# Shaping a minibinder for an HK97 gp10 family phage protein

The target, an HK97 gp10 family phage protein from Gammaproteobacteria: MMDIEGYIKALEKARNALDQAADKILDEATKLRSEYWSSATSEDEKARYSFNVVKQESTIRIRWARMTPFRKAGGDIYRVVPKYLTINKGETYPVSKFKDAGPRELSLIVMYEAQLTTLRAELKKNRSIRQLISRRITENKKLL

The starting binder: EDEDEDELEEYIRRQFLAAYEEAGFKSPETAEEAYEDFRFYAEYLQYVRGRPLSLEEYLDALRFFIEFLKAEDEAQ

Here is the predicted structure of the unmutated complex.
Amino acid sequence: MMDIEGYIKALEKARNALDQAADKILDEATKLRSEYWSSATSEDEKARYSFNVVKQESTIRIRWARMTPFRKAGGDIYRVVPKYLTINKGETYPVSKFKDAGPRELSLIVMYEAQLTTLRAELKKNRSIRQLISRRITENKKLL
Amino acid sequence: EDEDEDELEEYIRRQFLAAYEEAGFKSPETAEEAYEDFRFYAEYLQYVRGRPLSLEEYLDALRFFIEFLKAEDEAQ
């Protein structure tokens, strides 16, 4: 008879290792955002497009946003807020989504989006494996 | 050790979640999801300023972001 509790603990260790690997991808994406902001900034201009990296529970999302003007209702306060771009298909943002980017910023966007596409692909694989492991843990717990 | 920064971030998080829930948005977005968008906005403000936000600046940004969300919610 197999040691069910030992098997579950081994699966939990594997799932934790996948979470640690996903955290490394999160760290890299966050580092890339800081590098992008630094690289896209000229002396008098800031990046018009930025990407956000969010972890919620087991999901990590990396999404581009347009830094869009907004005026507070009933006042003169004017600020720039992020508005996420939509993806029509796939997990890669096409160049046409970045309509107002100047040539310099657009070149950086393309370079960084190529790297983000790789990270999104690895995250997708990581989360799929994690989901399978979680199902095995749940099923084996029923035998206890 | 960055305990003071963690305490500030947790305080701001609680303030945002409370304000978001009080506003009663119709959007299916959770308060936690909206908070992450606010964090992105606050980090962008720090990038533009080249320095961290003070508590007062964080709360000002929070109030402004809630107004932005209200305008979007009403435009539905």

Every structure and effect on binding described here comes from computation, not experiment.

## 1. Glu72→Ile

Would swapping in Glu72→Ile be an upgrade for binding? No, it is a predicted downgrade. Glu72, on the binder's third helix, forms a salt bridge with target Lys83. Isoleucine has no charge to offer the lysine and finds no lasting contact of its own.

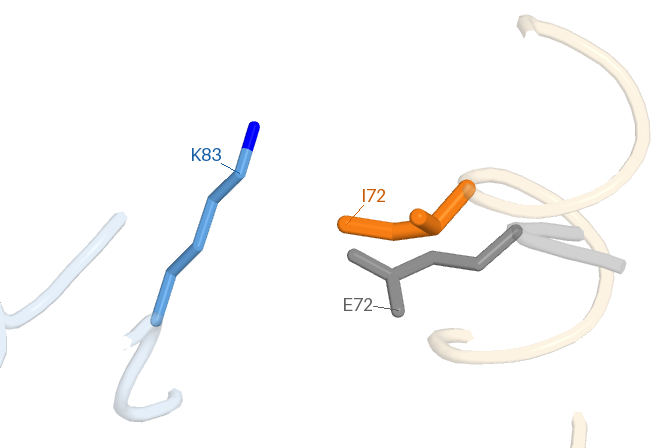
Glu72→Ile beside target Lys83, with the old side chain gray, the new one orange and target residues blue. Each close-up shows one of several predicted models, with close polar atoms joined by dashes; the text counts only contacts that most of the models share.

## 2. Phe68→Trp

Should we worry that Phe68→Trp might wreck binding? Yes, binding is predicted to worsen. Both rings rest against target Phe70, Val81 and Lys83, but the mutant loses contacts at the binder's nearby Glu67 and Ala71. The larger ring may push this part of helix 3 away.

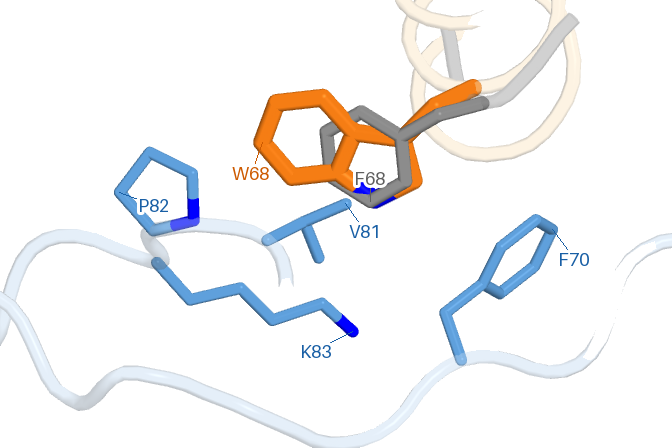
Phe68→Trp with target Phe70, Val81, Pro82 and Lys83.

## 3. Arg51→His

Where does Arg51→His land relative to the baseline? Below it, in the prediction. Neither side chain at this binder loop position holds a contact with the target, and the small shifts elsewhere offer no clear explanation.

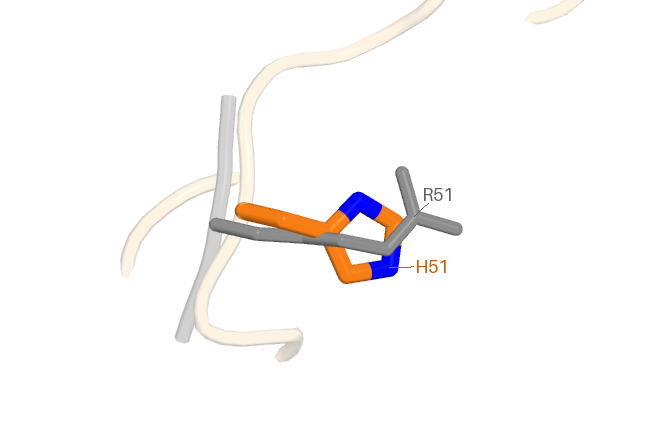
Arg51→His, with no target residue close enough to show.

## 4. Ala34→Gly and Phe64→Val

What would you anticipate from Ala34→Gly together with Phe64→Val? The model gives a decline. Binder position 34, in helix 2, has no stable target contact either way, though glycine can loosen a helix. In helix 3, Phe64 lies against target Phe70, Lys72, Ile77 and Arg79, whereas valine only grazes the surface. Either substitution could contribute.

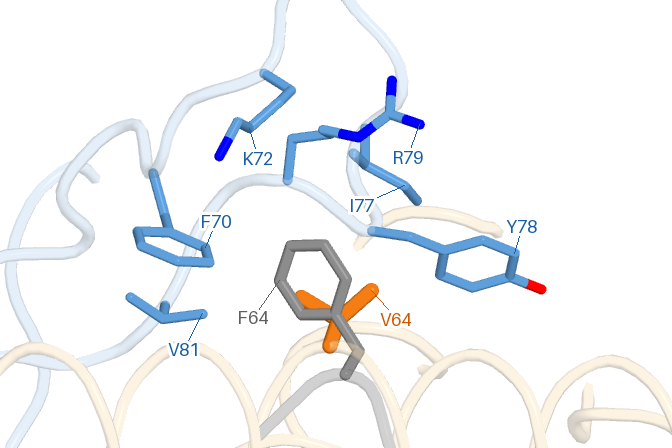
Phe64→Val with target Phe70, Lys72, Ile77, Tyr78, Arg79 and Val81.

## 5. Glu43→Gln

How does Glu43→Gln affect binding? Its predicted effect is about neutral. Glu43, in the binder's helix 2, pairs with target Arg33 and leans on target Trp37. Glutamine gives up the charge and the ring contact but hydrogen-bonds to Arg33, which may compensate. The baseline keeps glutamate.

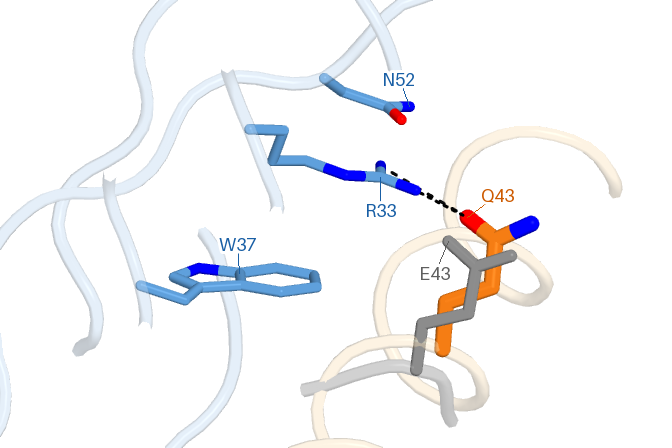
Glu43→Gln with target Arg33, Trp37 and Asn52.

## 6. Glu72→Gln

Suppose we swap in Glu72→Gln: is that an upgrade? No, the model calls it a downgrade. Glutamine nearly matches glutamate in shape, yet it too loses hold of target Lys83. Alongside the isoleucine mutant, this suggests that the negative charge is what counts here.

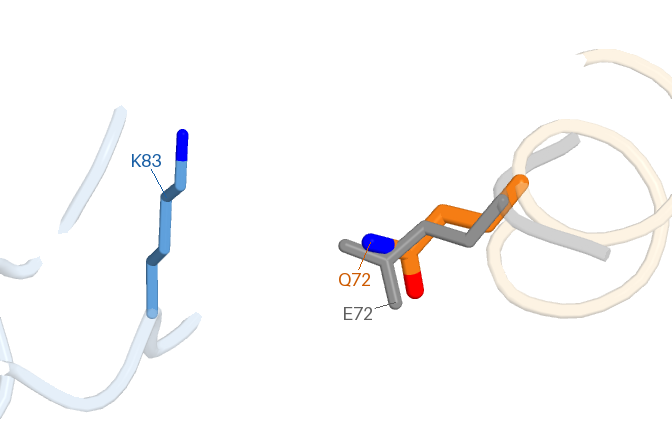
Glu72→Gln beside target Lys83.

## 7. Glu43→Asp

Is there reason to fear Glu43→Asp? No, it is expected to enhance binding. Aspartate keeps the salt bridge to target Arg33 and the contact with target Trp37, and also nestles against the arginine. The shorter side chain may fit more snugly. Asp43 joins the baseline.

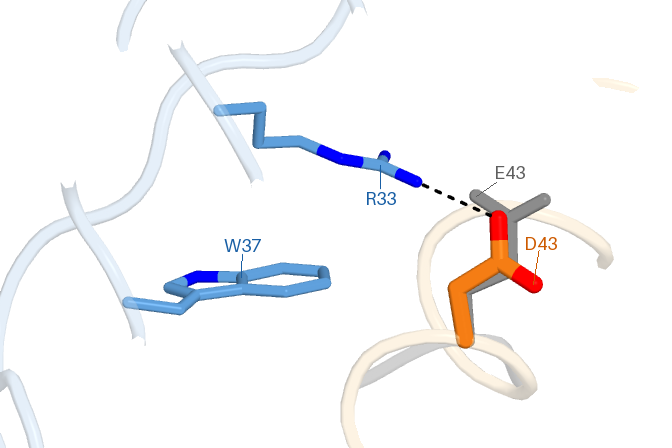
Glu43→Asp with target Arg33 and Trp37.

## 8. Phe64→Val

Where does Phe64→Val alone land against the new baseline? Far below it, by prediction. The binder's ring now spans target Phe70, Lys72, Arg79 and Val81, while valine reaches only the first two. Binder Asp43 and Tyr44 also lose packing, suggesting that the disturbance spreads to helix 2.

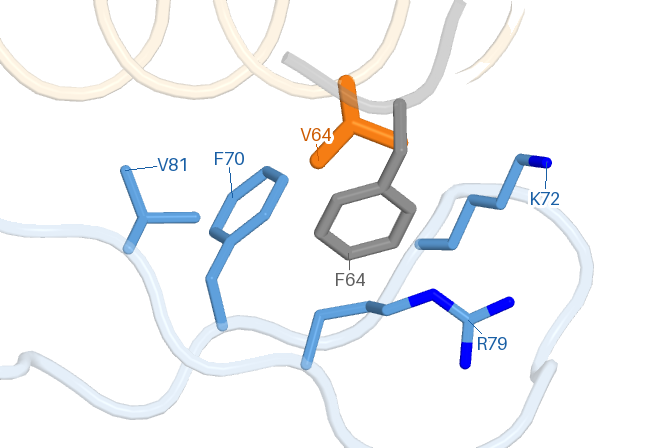
Phe64→Val with target Phe70, Lys72, Arg79 and Val81.

## 9. Phe64→Leu

If you tried Phe64→Leu, what would you expect? The prediction is a steep decline. Leucine is larger than valine, but of the ring's four target partners it keeps only Phe70. Being hydrophobic seems insufficient: this patch appears to need a broad, flat side chain.

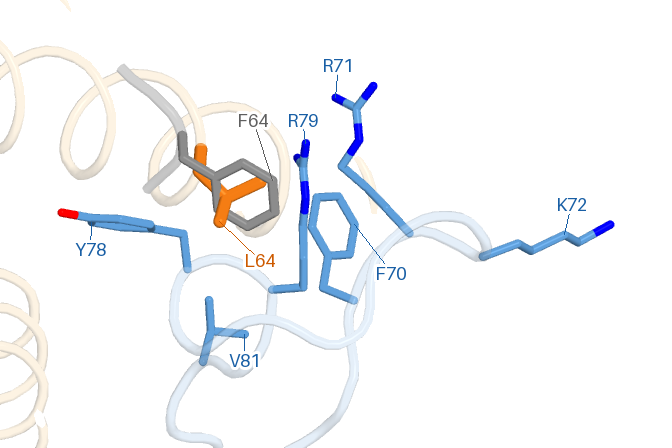
Phe64→Leu with target Phe70, Arg71, Lys72, Tyr78, Arg79 and Val81.

## 10. Leu45→Asn

How would you characterize Leu45→Asn? As favorable, with better computed binding. Neither residue at this helix 2 position has a lasting target contact, so the effect looks indirect. The binder settles differently: its Glu29 gains a salt bridge to target Lys83, and its Glu36 leaves target Val54 to pair with target Arg61 and Arg63. These gains may outweigh the lost contacts between binder Asp37 and target Tyr84. Asn45 is carried forward.

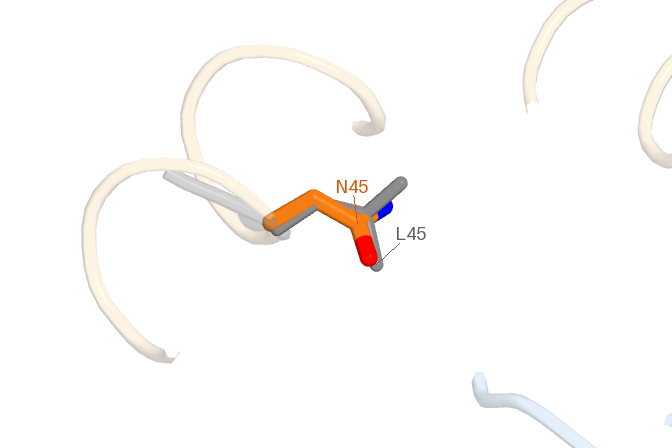
Leu45→Asn, with the old binder overlaid on the new pose and no target residue near enough to show.

## 11. Arg49→Asp

Would Arg49→Asp be an upgrade? No, it is modeled as a downgrade. Neither side chain at this helix 2 position engages the target steadily. However, the binder slips back toward its earlier contacts and gives up the new salt bridges at Glu29 and Glu36, which probably explains the loss.

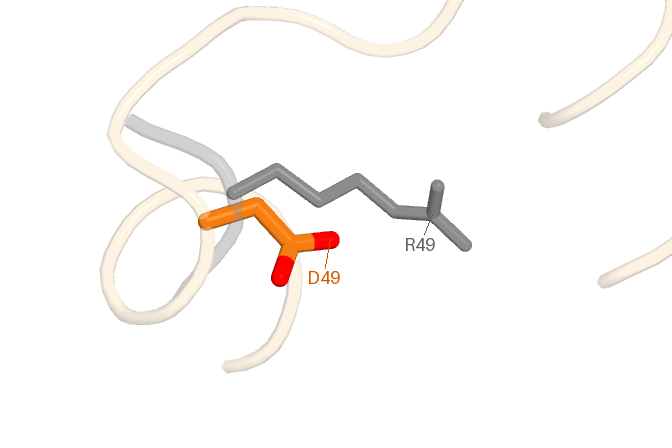
Arg49→Asp, with the old binder overlaid on the new pose and no target residue within drawing range.

## 12. Tyr41→Phe and Arg63→Glu

Should we worry about combining Tyr41→Phe and Arg63→Glu? No, predicted binding improves. In binder helix 2, Phe41 forfeits tyrosine's hydrogen bond to target Arg79 but still lies along Arg79, Val80 and Pro82, and adds Val81. In helix 3, the binder's Arg63 had no stable partner, whereas glutamate forms a salt bridge with target Lys72. Either substitution could be responsible, and both enter the baseline.

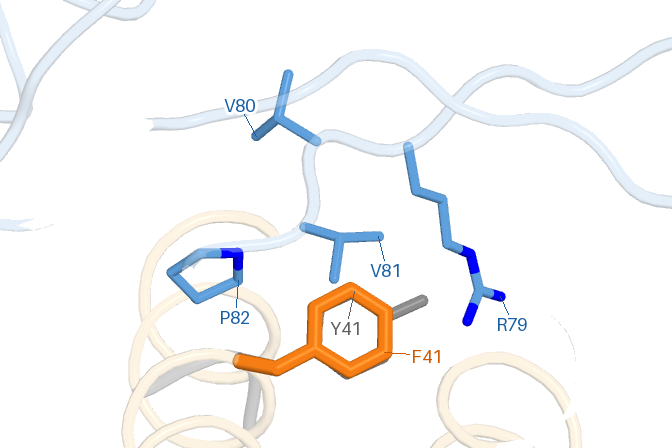
Tyr41→Phe with target Arg79, Val80, Val81 and Pro82.

## 13. Asp37→Leu and Glu67→Trp

Where does a mutant with Asp37→Leu and Glu67→Trp land? Far below the baseline, according to the model. Binder Asp37 touches target Lys83 and hydrogen-bonds to the backbone of target Tyr84; leucine sits against Pro82 and Tyr84 but cannot make that bond. Binder Trp67 keeps glutamate's contact with target Phe70 but loses target Lys72. Removing two acids beside lysines may be costly, though their shares cannot be separated.

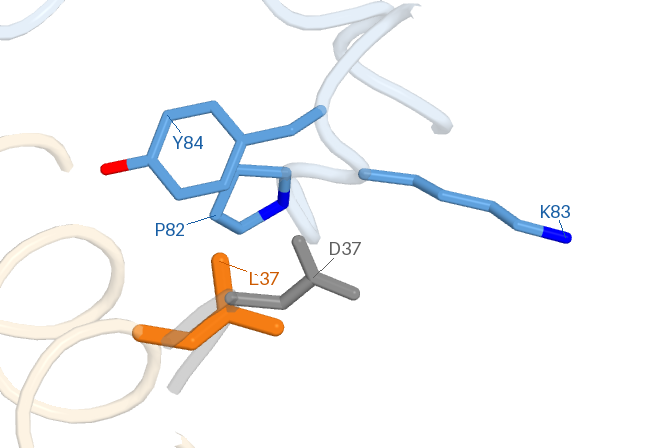
Asp37→Leu with target Pro82, Lys83 and Tyr84.

## 14. Glu36→Ser

What would you anticipate from Glu36→Ser? A large drop in predicted binding. The binder's Glu36 bridges target Arg61 and Arg63 while resting on target Tyr84. Short, neutral serine touches only target Val54, so the missing charge pairs are the likely cause.

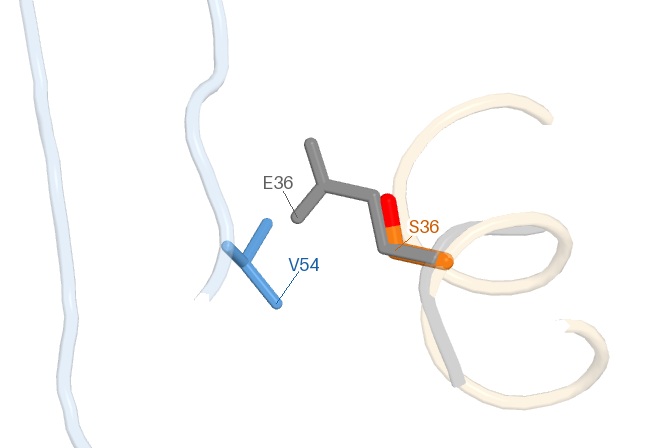
Glu36→Ser near target Val54, with the old binder overlaid on the new pose.

## 15. Ala71→Phe

What does Ala71→Phe do to binding? It is strongly unfavorable in the prediction. Alanine in binder helix 3 already touches target Phe70, and the added ring finds no further partner. Its bulk seems to displace the binder, whose Glu29 and Glu36 lose their salt bridges.

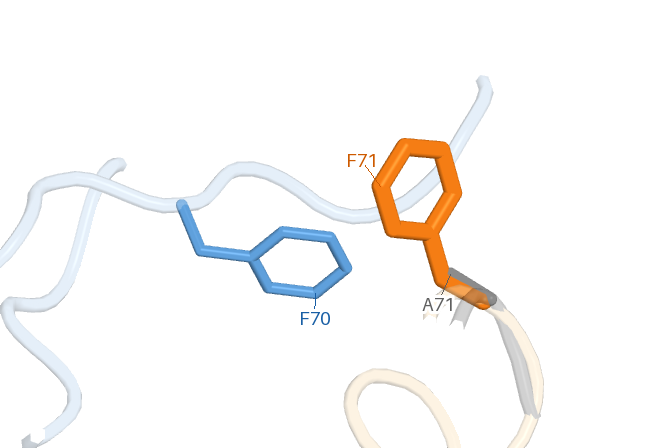
Ala71→Phe beside target Phe70, with the old binder overlaid on the new pose.

## 16. Phe64→Val

Suppose Phe64→Val goes into the current baseline: is it an upgrade? No, it is a computed downgrade. Valine touches target Phe70, Lys72 and Tyr78 but misses Arg79 and Val81. Binder Phe41 and Asp60 also let go of target Arg79, hinting that the ring helps hold that arginine in place.

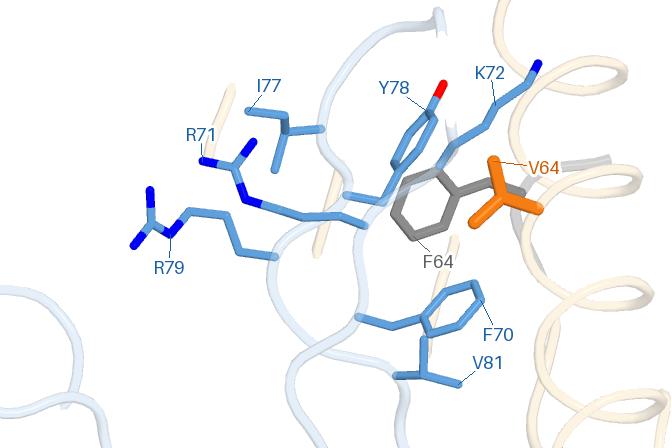
Phe64→Val with target Phe70, Arg71, Lys72, Ile77, Tyr78, Arg79 and Val81.

## 17. Asp60→Glu

Might Asp60→Glu wreck binding? No, the prediction is essentially unchanged. Either acid at this spot in binder helix 3 forms a salt bridge with target Arg79, whose flexibility probably absorbs the extra length. Asp60 stays.

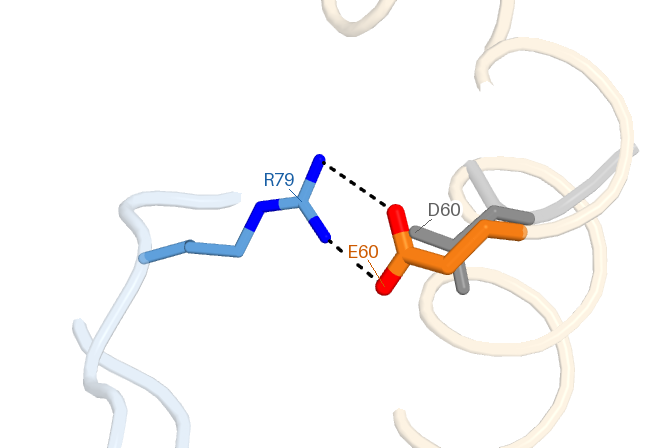
Asp60→Glu beside target Arg79.

## What this target wants

The best design carries Tyr41→Phe, Glu43→Asp, Leu45→Asn and Arg63→Glu. It has a confidently modeled interface and is predicted to bind far better than the starting binder.

Its sequence: EDEDEDELEEYIRRQFLAAYEEAGFKSPETAEEAYEDFRFFADYNQYVRGRPLSLEEYLDALEFFIEFLKAEDEAQ

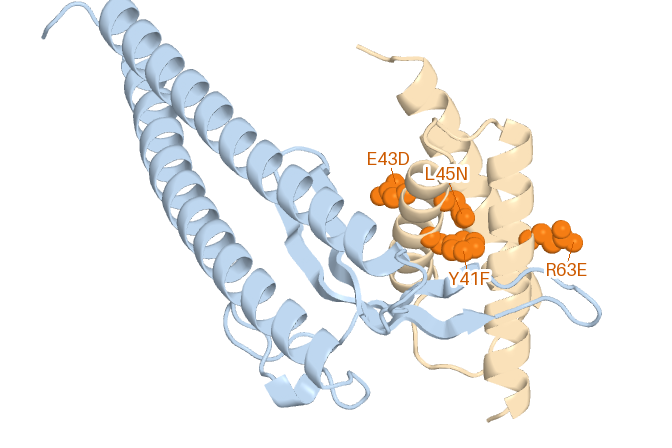
The final complex, with the target pale blue, the binder pale orange and the changed side chains as orange spheres.

The predictions favor an aromatic center on binder helices 2 and 3. Phe64 and Phe68 cover the patch around target Phe70 and Val81, and their size matters: valine or leucine at 64 and tryptophan at 68 all fare worse. Binder Phe41 lies along target Arg79 to Pro82. Binder Phe40, Tyr44 and Tyr47 all contact target Trp37, though no mutant tests them.

Around that center, the predictions favor acids facing the target's basic residues. Binder Glu36 pairs with target Arg61 and Arg63, Glu29 and Glu72 with target Lys83, Glu63 with target Lys72, and either acid at 60 with target Arg79. Aspartate is preferred at binder position 43, where it ends up hydrogen-bonded to target Asn52.

The models argue against removing the charge at binder position 36 or 72, adding a bulky ring at 71, or replacing Asp37 and Glu67 together with hydrophobic residues. Binder positions without steady target contacts matter too: Asn45, Arg49 and Arg51 each outperform the alternative tried.